# A nanobody on the helical face of a LuxR family regulator

The surface covered by this nanobody is a largely helical face of a LuxR family transcriptional regulator from Plesiomonas shigelloides. The target's N-terminal residues and a nearby helix form a hydrophobic patch, bordered by polar and basic side chains.

Target sequence: MILQDLRDLLQKHGRMTRKDLARQLNSSEDGVDAMLQVWMRKGRVSKDEQKVCGGSCCGAAQEVYYRWLDAQGIALVVRH

Starting nanobody: QWQLVESGGGLVQAGGSLRLSCTASGFTFSLFVMGWYRQTAGNEREWVAFILIDGLIAYADSVKGRFTISRDNAKNTVYLQMNSLKPEDTAVYYCAAIDPDSYASPDGLEYYWGQGTPVTVSS

Here is the predicted structure of the unmutated complex.
């Protein structure tokens, strides 16, 4: 089931790019966005948009990431 | 009691078209994600298309550009217009309804399935 496959991938990797999700599921990036709205509505997925150019170098490319929210919808913050 | 009833399947020659319909009852149709899956013998059900409650649409790559999903909330019906059909589209097509607000499992989804409508595309 495609929606459960999306869940399983995000649970396994914690966070994935939209491009990688689309490639692994043979779907478009727009399709991944639409389908993950189901999980986002349930509070189980968050979407993050990041620029890939840092510091003094700017030709900004936008990366879209999706992350699975563990512990009943709370993102796990890594502590050291 | 909820019910999903598919119709519109049949035998068609390659290059032809079919329109599948799925009529729902027993739940508030406008609040459900509607979709289509298909299954060939010996394989798992393959996702084909979804249409969300806000009208956003997703297609599997294998059908994009050939199939169109739509819904009519006034008639409690979801449609799949299948154009430019190929022999590899031969399958039993299943209507699916998904409650996006279900609390049955926090990591799961509740799927409601129709009985399926067979589609055969001959070469």
């Amino acid at each position: 089931m495609i929606l459960q496959d999306l869940r399983d991938l995000l649970q396994k990797h914690g966070r994935m790019t939209r491009k990688d999700l689309a490639r692994q599921l043979n779907s478009s990036e727009d399709g991944v966005d639409a389908m993950l709205q189901v999980w986002m509505r349930k509070g189980r997925v968050s979407k993050d948009e990041q620029k890939v150019c840092g510091g003094s170098c700017c030709g900004a490319a936008q990366e879209v990431y999706y992350r699975w929210l563990d512990a009943q919808g709370i993102a796990l913050v890594v502590r050291h | 009691q909820w019910q999903l009833v598919e119709s519109g399947g049949g035998l068609v020659q390659a290059g032809g078209s079919l329109r599948l319909s799925c009529t729902a009852s027993g739940f508030t149709f406008s609040l459900f994600v509607m979709g289509w899956y298909r299954q060939t013998a010996g394989n798992e059900r393959e996702w084909v298309a979804f249409i969300l409650i806000d009208g956003l649409i997703a297609y599997a790559d294998s059908v994009k550009g050939r199939f169109t999903i739509s819904r009519d909330n006034a008639k409690n019906t979801v449609y799949l217009q299948m154009n430019s059909l190929k022999p590899e589209d031969t399958a039993v097509y299943y209507c699916a309804a998904i409650d996006p607000d279900s609390y049955a499992s926090p990591d799961g989804l509740e799927y409601y399935w129709g009985q399926g409508t067979p589609v055969t595309v001959s070469s």

All structures and binding outcomes here are computed predictions, and none comes from an experiment. Numbering runs sequentially along each chain rather than by an antibody scheme. Target residues are always identified as such, and all others belong to the nanobody.

At the start, the binding loop CDR2 lies against target I2, L3 and the helix from G31 to Q37. CDR3 reaches from target M1 to the basic group of R41, K42 and R44, and framework residues also touch the target. Each trial is compared with the baseline, the best design so far.

## The N-terminal patch and the edges of the site

Trial 1 makes the substitutions F50→V and Y111→W, which are predicted to be harmful. In the baseline, F50 of CDR2 rests against target I2, L3 and M35, and Y111 of CDR3 covers target M1 and Q4. The variant cannot be placed reliably, so its contacts are unknown. Valine may leave a gap, or tryptophan may be too bulky.

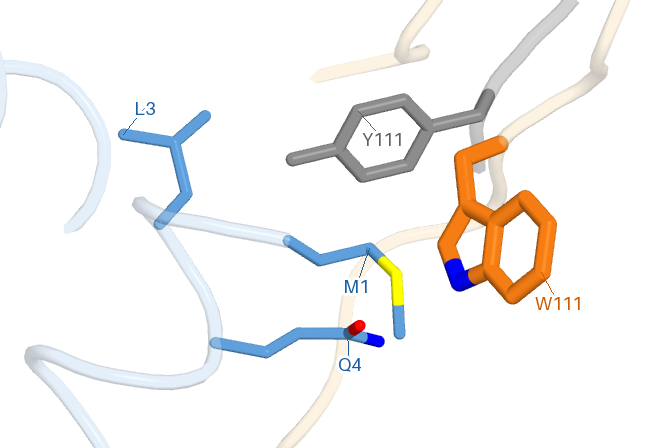
Y111→W beside target M1, L3 and Q4, with the old side chain gray, the new one orange and the target's residues blue. Only one of the repeated predictions is pictured each time, with dashes for its possible hydrogen bonds; a bond that most other predictions lack is treated as absent in the text.

Trial 2, with F32→L and P106→R, gives a better predicted binder, and both substitutions are carried forward. Position 32 in CDR1 makes no lasting contact in either form. In CDR3, P106 only grazes the target, whereas arginine lies against target R44 and hydrogen bonds to the backbone of target A71. Those contacts may offset the cost of bringing two positive charges together, but the gain could also come indirectly from L32.

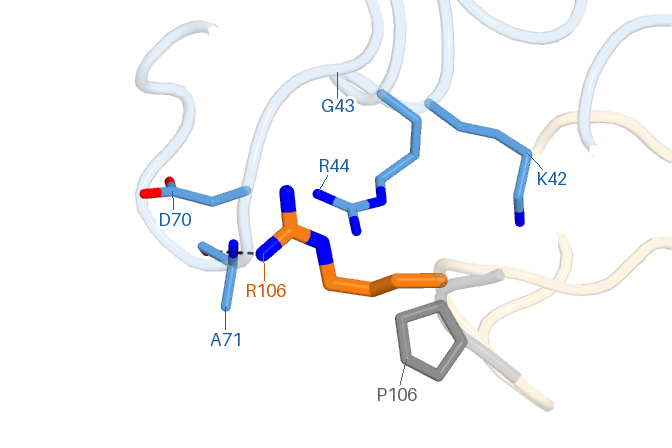
P106→R with target K42, G43, R44 and A71.

In trial 3, the CDR2 substitutions I53→P and D54→N are expected to help, and they join the baseline. Proline gives up a faint contact with target R41. Asparagine hydrogen bonds to target Q37, which aspartate hardly reaches, and the backbone of Y59 gains a bond to target S27. An amide can both donate to and accept from glutamine, and proline may steady the loop, so either could contribute.

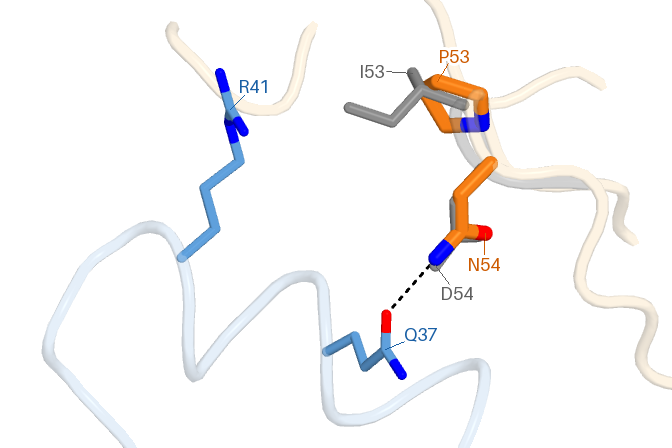
D54→N and I53→P near target Q37 and R41.

Trial 4 introduces S102→E and D107→I in CDR3 and is predicted to diminish binding greatly. Position 102 loses its backbone hydrogen bond to target K42. Isoleucine keeps the backbone bond from position 107 to target R7 but cannot replace the salt bridge with target R44, and R106 parts from that arginine too. The aspartate plausibly helps the two positive side chains sit together.

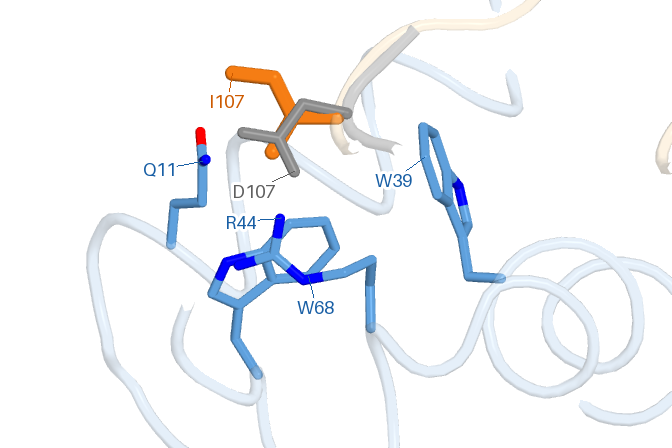
D107→I among target Q11, W39, R44 and W68.

## The hydrophobic middle

Trial 5 combines L56→Y with Y111→P, giving a much poorer predicted binder. In the baseline, L56 of CDR2 touches target A34, and Y111 adds a hydrogen bond with target Q4 to its packing. No dependable arrangement emerges for the variant. Tyrosine may crowd the helix, while proline removes an aromatic ring and constrains the backbone.

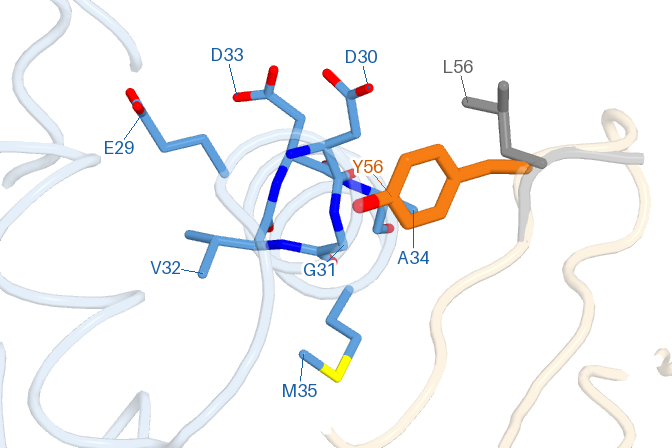
L56→Y overlaid on the earlier design's pose, along target E29 to M35.

The substitutions of trial 6, A58→G and Y111→N, are expected to hurt. Without its methyl group, position 58 in CDR2 leaves target M35 and only brushes target G31. N111 still meets target M1 but loses target Q4. Other residues gain contacts with target M1 and V38, while F50 loses target L3 and the hydrogen bonds of N54 and Y59 disappear. The smaller side chains seem to let the whole interface shift.

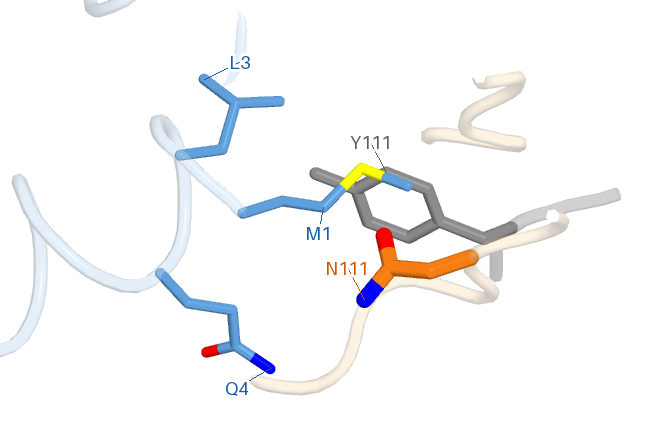
Y111→N with target M1, L3 and Q4.

Trial 7 places I98→R and L109→W in CDR3, a pair predicted to be very harmful. I98 lies just within reach of target L3, and L109 nestles among target L3, V38, W39 and K42. The variant has no trustworthy placement. A charge beside this nonpolar patch could be costly, as could an indole in a space that fits leucine.

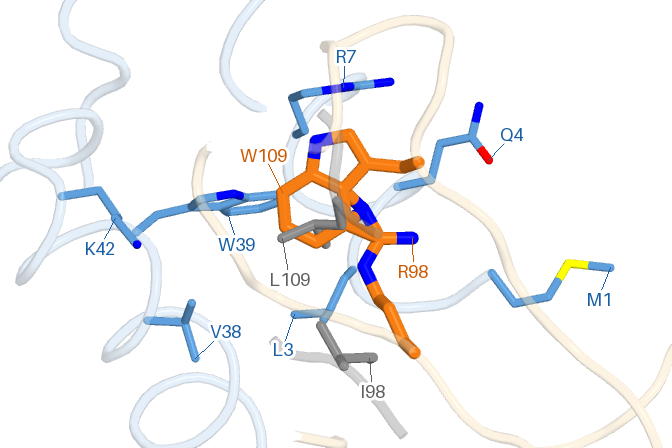
L109→W and I98→R with target L3, V38, W39 and K42.

With L52→R and S102→G, trial 8 is expected to hurt badly. The baseline sets L52 of CDR2 against target A34 and Q37 and bonds the backbone of S102 to target K42. How the variant sits is unresolved. Arginine may suit that small helical surface poorly, and glycine may loosen CDR3.

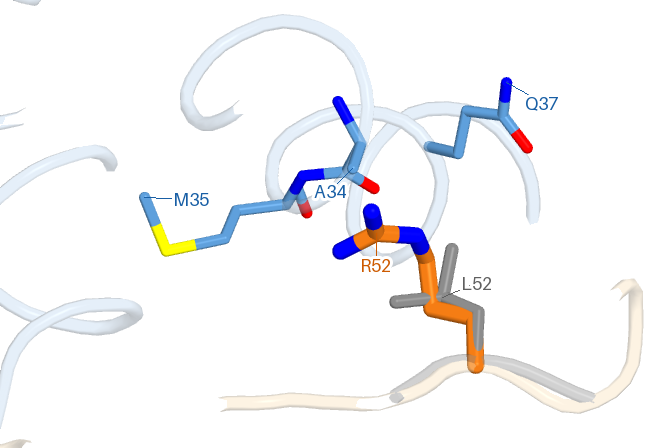
L52→R laid onto the earlier design's pose, beside target A34, M35 and Q37.

Trial 9, carrying F50→T and L52→E, is also a far poorer predicted binder. The original pair covers a mostly nonpolar strip from target I2 and L3 across to target A34, M35 and Q37. No convincing complex results, perhaps because polar replacements would have to shed water there with little in return.

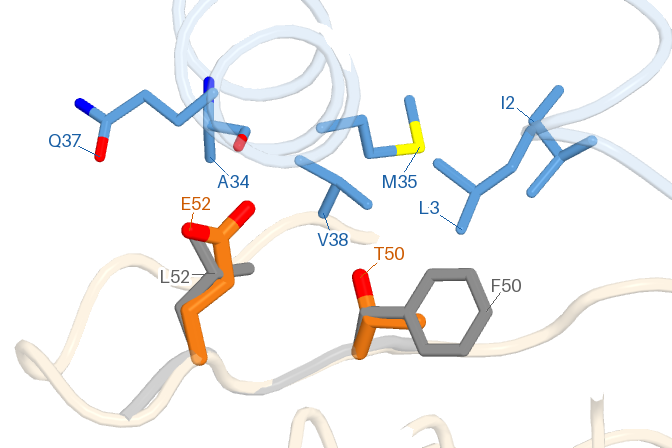
L52→E and F50→T superimposed on the earlier design's pose, near target I2, L3, A34, M35 and Q37.

In trial 10, F50→I and Y111→P are predicted to diminish binding sharply. Isoleucine holds target L3 and M35 but misses target I2, and proline keeps target M1 but loses target Q4. L52 also slides from target A34 to V38. Hydrophobic character without the reach of the aromatic rings may be insufficient, though the two substitutions cannot be judged separately.

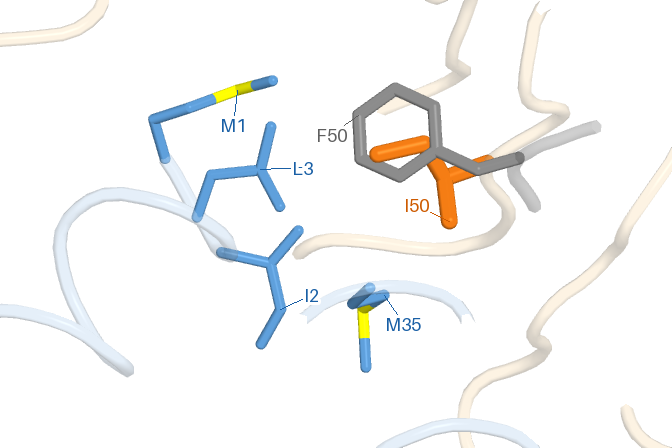
F50→I against target M1, I2, L3 and M35.

Trial 11 makes G108→A and L109→D in CDR3 and is predicted to be severely harmful. In the baseline, the backbone of G108 bonds to target K42, next to the hollow that L109 fills. The variant's position is too uncertain to read. A likely cost is the carboxylate at a site lined by target L3, V38 and W39.

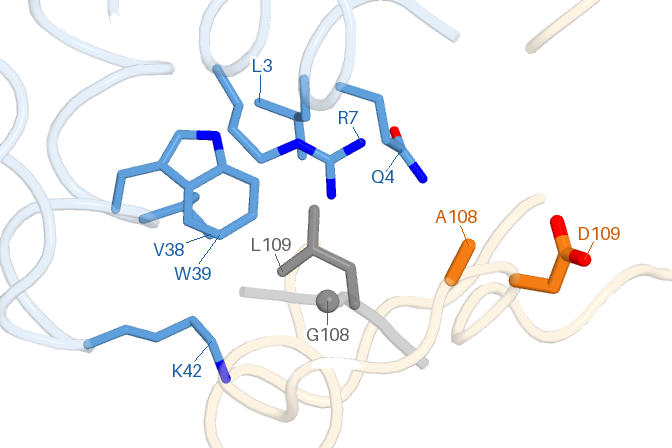
L109→D and G108→A laid onto the earlier design's pose, with target L3, V38, W39 and K42.

## The helix flank around target A34

Trial 12 pairs L31→K with L56→A and is predicted to boost binding, so both enter the baseline. Position 31 in CDR1 has no persistent contact before or after, and alanine touches target A34 as leucine does. The contacts do not explain the gain.

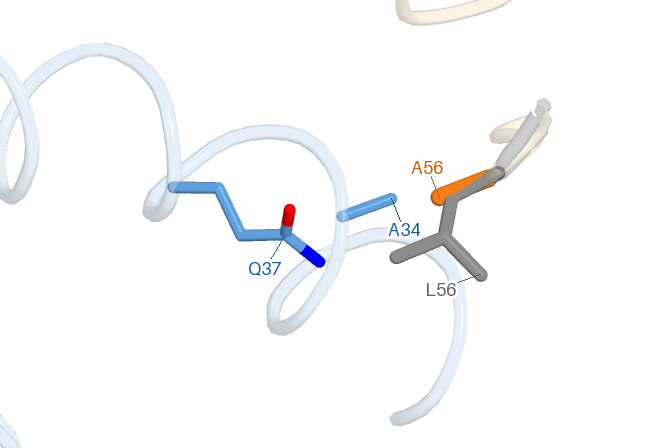
L56→A near target A34 and Q37.

Trial 13, with I57→H and D101→Y, yields a poorer predicted binder. Either residue at CDR2 position 57 merely skims target D30, G31 and A34. In CDR3, tyrosine trades the salt bridge with target R41 for a hydrogen bond and packing. P100 loses its packing with that arginine while gaining a backbone bond to target K42, and A56 leaves target A34. The lost charge pair may be worth more than its replacements.

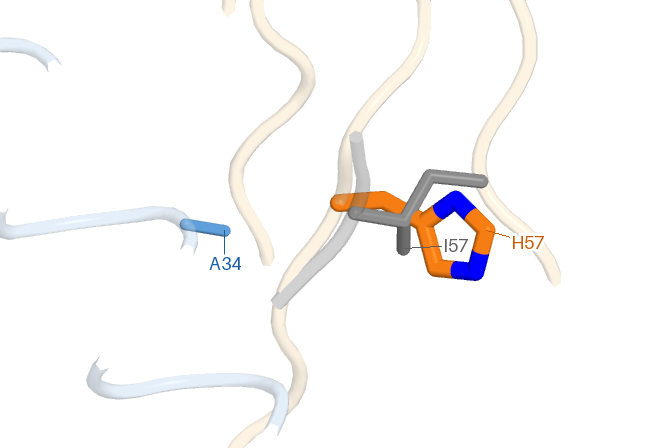
I57→H beside target A34.

L52→I and I57→Y, in trial 14, are expected to hurt. I52 still meets target A34 and Q37, and Y57 stays at the fringe of the interface. The one clear loss is the contact of A56 with target A34. Isoleucine's branching near the backbone might disturb the loop, but the contacts explain little.

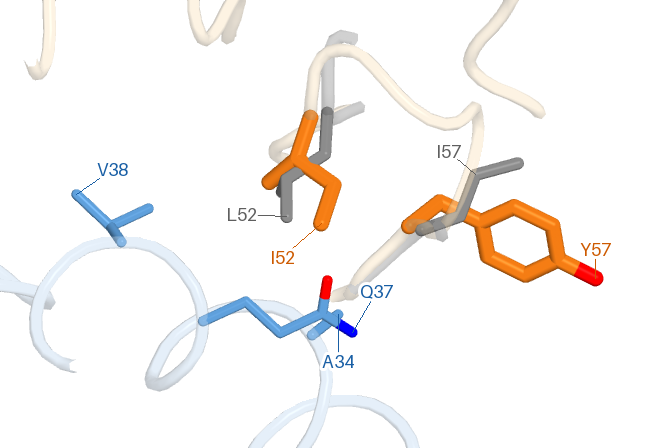
L52→I and I57→Y with target A34, Q37 and V38.

## Around target W39 and the polar rim

Trial 15 brings D107→E and L109→A, which are predicted to be strongly harmful. Glutamate preserves both the backbone bond to target R7 and the salt bridge with target R44. Alanine retains target W39 and gains a backbone bond to target Q4, but it no longer reaches target L3, V38 or K42. Y111 also loses target Q4. An underfilled hollow at position 109 is the likelier cause.

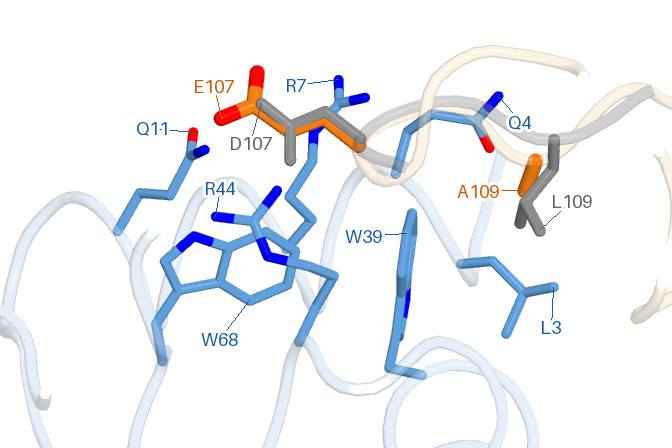
D107→E and L109→A among target L3, Q4, R7, W39 and R44.

In trial 16, N54→E and S105→W are predicted to diminish binding. Glutamate gives up the hydrogen bond to target Q37 and forms no salt bridge with nearby target R41. W105 in CDR3 turns a glancing contact with target K42 into a backbone hydrogen bond. Neither acid tried at position 54 bonds to the glutamine, which suggests that a neutral amide suits it better.

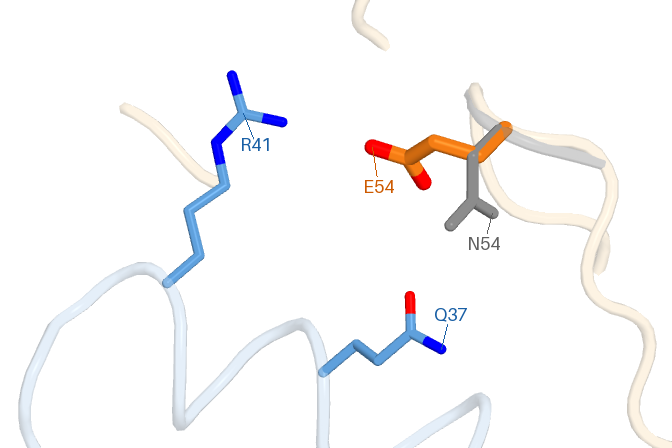
N54→E near target Q37 and R41.

Trial 17 makes G108→L and Y111→H, a pair predicted to be harmless but no improvement, so the baseline stands. L108 loses the backbone bond to target K42, while L52 picks up target V38. Histidine keeps both the contact with target M1 and the hydrogen bond to target Q4, so a smaller polar ring can apparently do much of tyrosine's work.

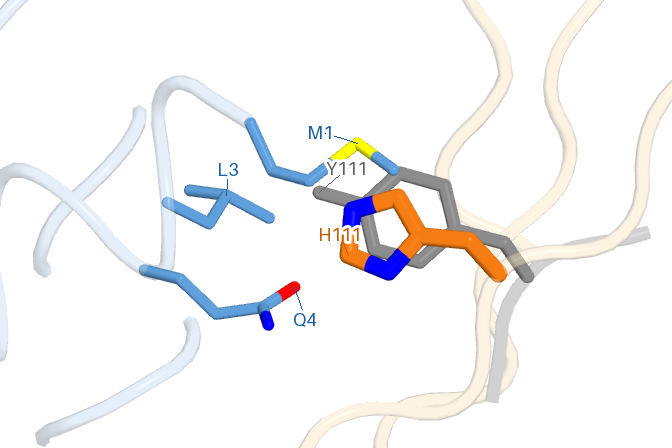
Y111→H with target M1, L3 and Q4.

The L52→Y and D107→G variant of trial 18 is a much poorer predicted binder. It has no well-defined position on the target. Tyrosine may be too large for leucine's place against target A34 and Q37, and glycine removes the carboxylate that pairs with target R44.

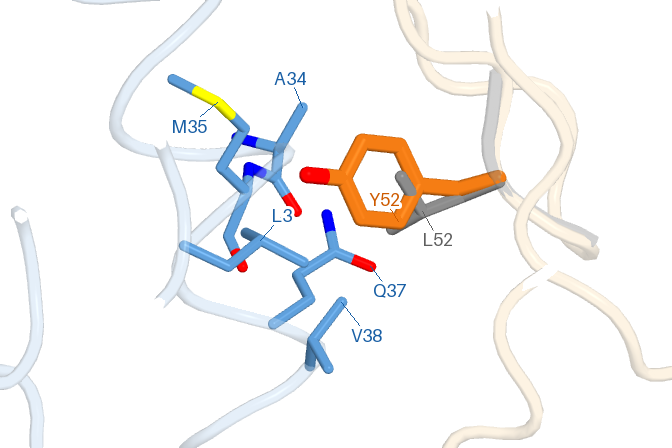
L52→Y overlaid on the earlier design's pose, by target A34, M35, Q37 and V38.

Trial 19, with A56→D and R106→P, is expected neither to help nor to hurt, and the baseline is kept. Aspartate exchanges contact with target A34 for a hydrogen bond to target Q37. Proline gives up arginine's bonds to the backbones of target G43 and A71 and its packing with target R44, but also removes the neighbouring like charge. These effects may cancel, or R106 may contribute less than its contacts suggest.

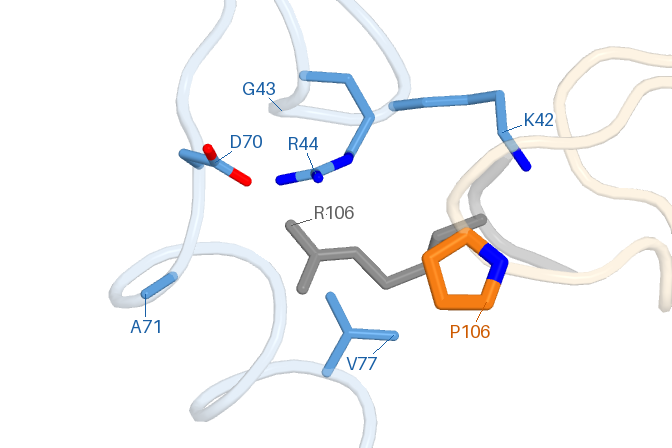
R106→P with target K42, G43, R44 and A71.

## The interface as a whole

The best design is the baseline set in trial 12, which carries L31→K, F32→L, I53→P, D54→N, L56→A and P106→R. It is a far better predicted binder than the starting nanobody, although confidence in its modelled interface is only moderate.

Final nanobody: QWQLVESGGGLVQAGGSLRLSCTASGFTFSKLVMGWYRQTAGNEREWVAFILPNGAIAYADSVKGRFTISRDNAKNTVYLQMNSLKPEDTAVYYCAAIDPDSYASRDGLEYYWGQGTPVTVSS

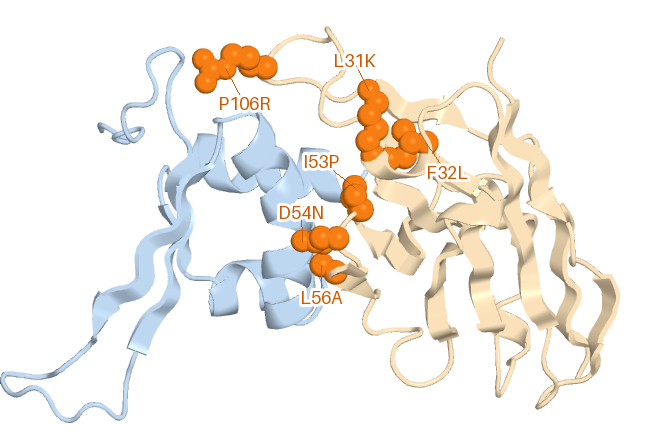
The whole final complex, with the target pale blue, the nanobody pale orange and the side chains that differ from the start as orange spheres.

Because every trial changes two residues, preferences at single positions remain inferences. The predictions favor a closely fitted hydrophobic centre: phenylalanine at 50 over target I2, L3 and M35, leucine at 52 against target A34 and Q37, and leucine at 109 among target L3, V38, W39 and K42. Position 111 appears to need a medium-sized ring, tyrosine or histidine, that covers target M1 and hydrogen bonds to target Q4. Alanine fits at 56 and 58. Framework residues Y37, W47, D61 and W113 also make contact, but their preferences are untested.

Around this centre, the predictions favor a neutral amide at 54 for target Q37 and acidic side chains at 101 and 107 for target R41 and R44. They disfavor removing those acids, placing proline at 111, and shrinking, enlarging or charging the central hydrophobic residues. The predicted gains all come from substitutions at the edge of the interface or outside it, with the centre left intact.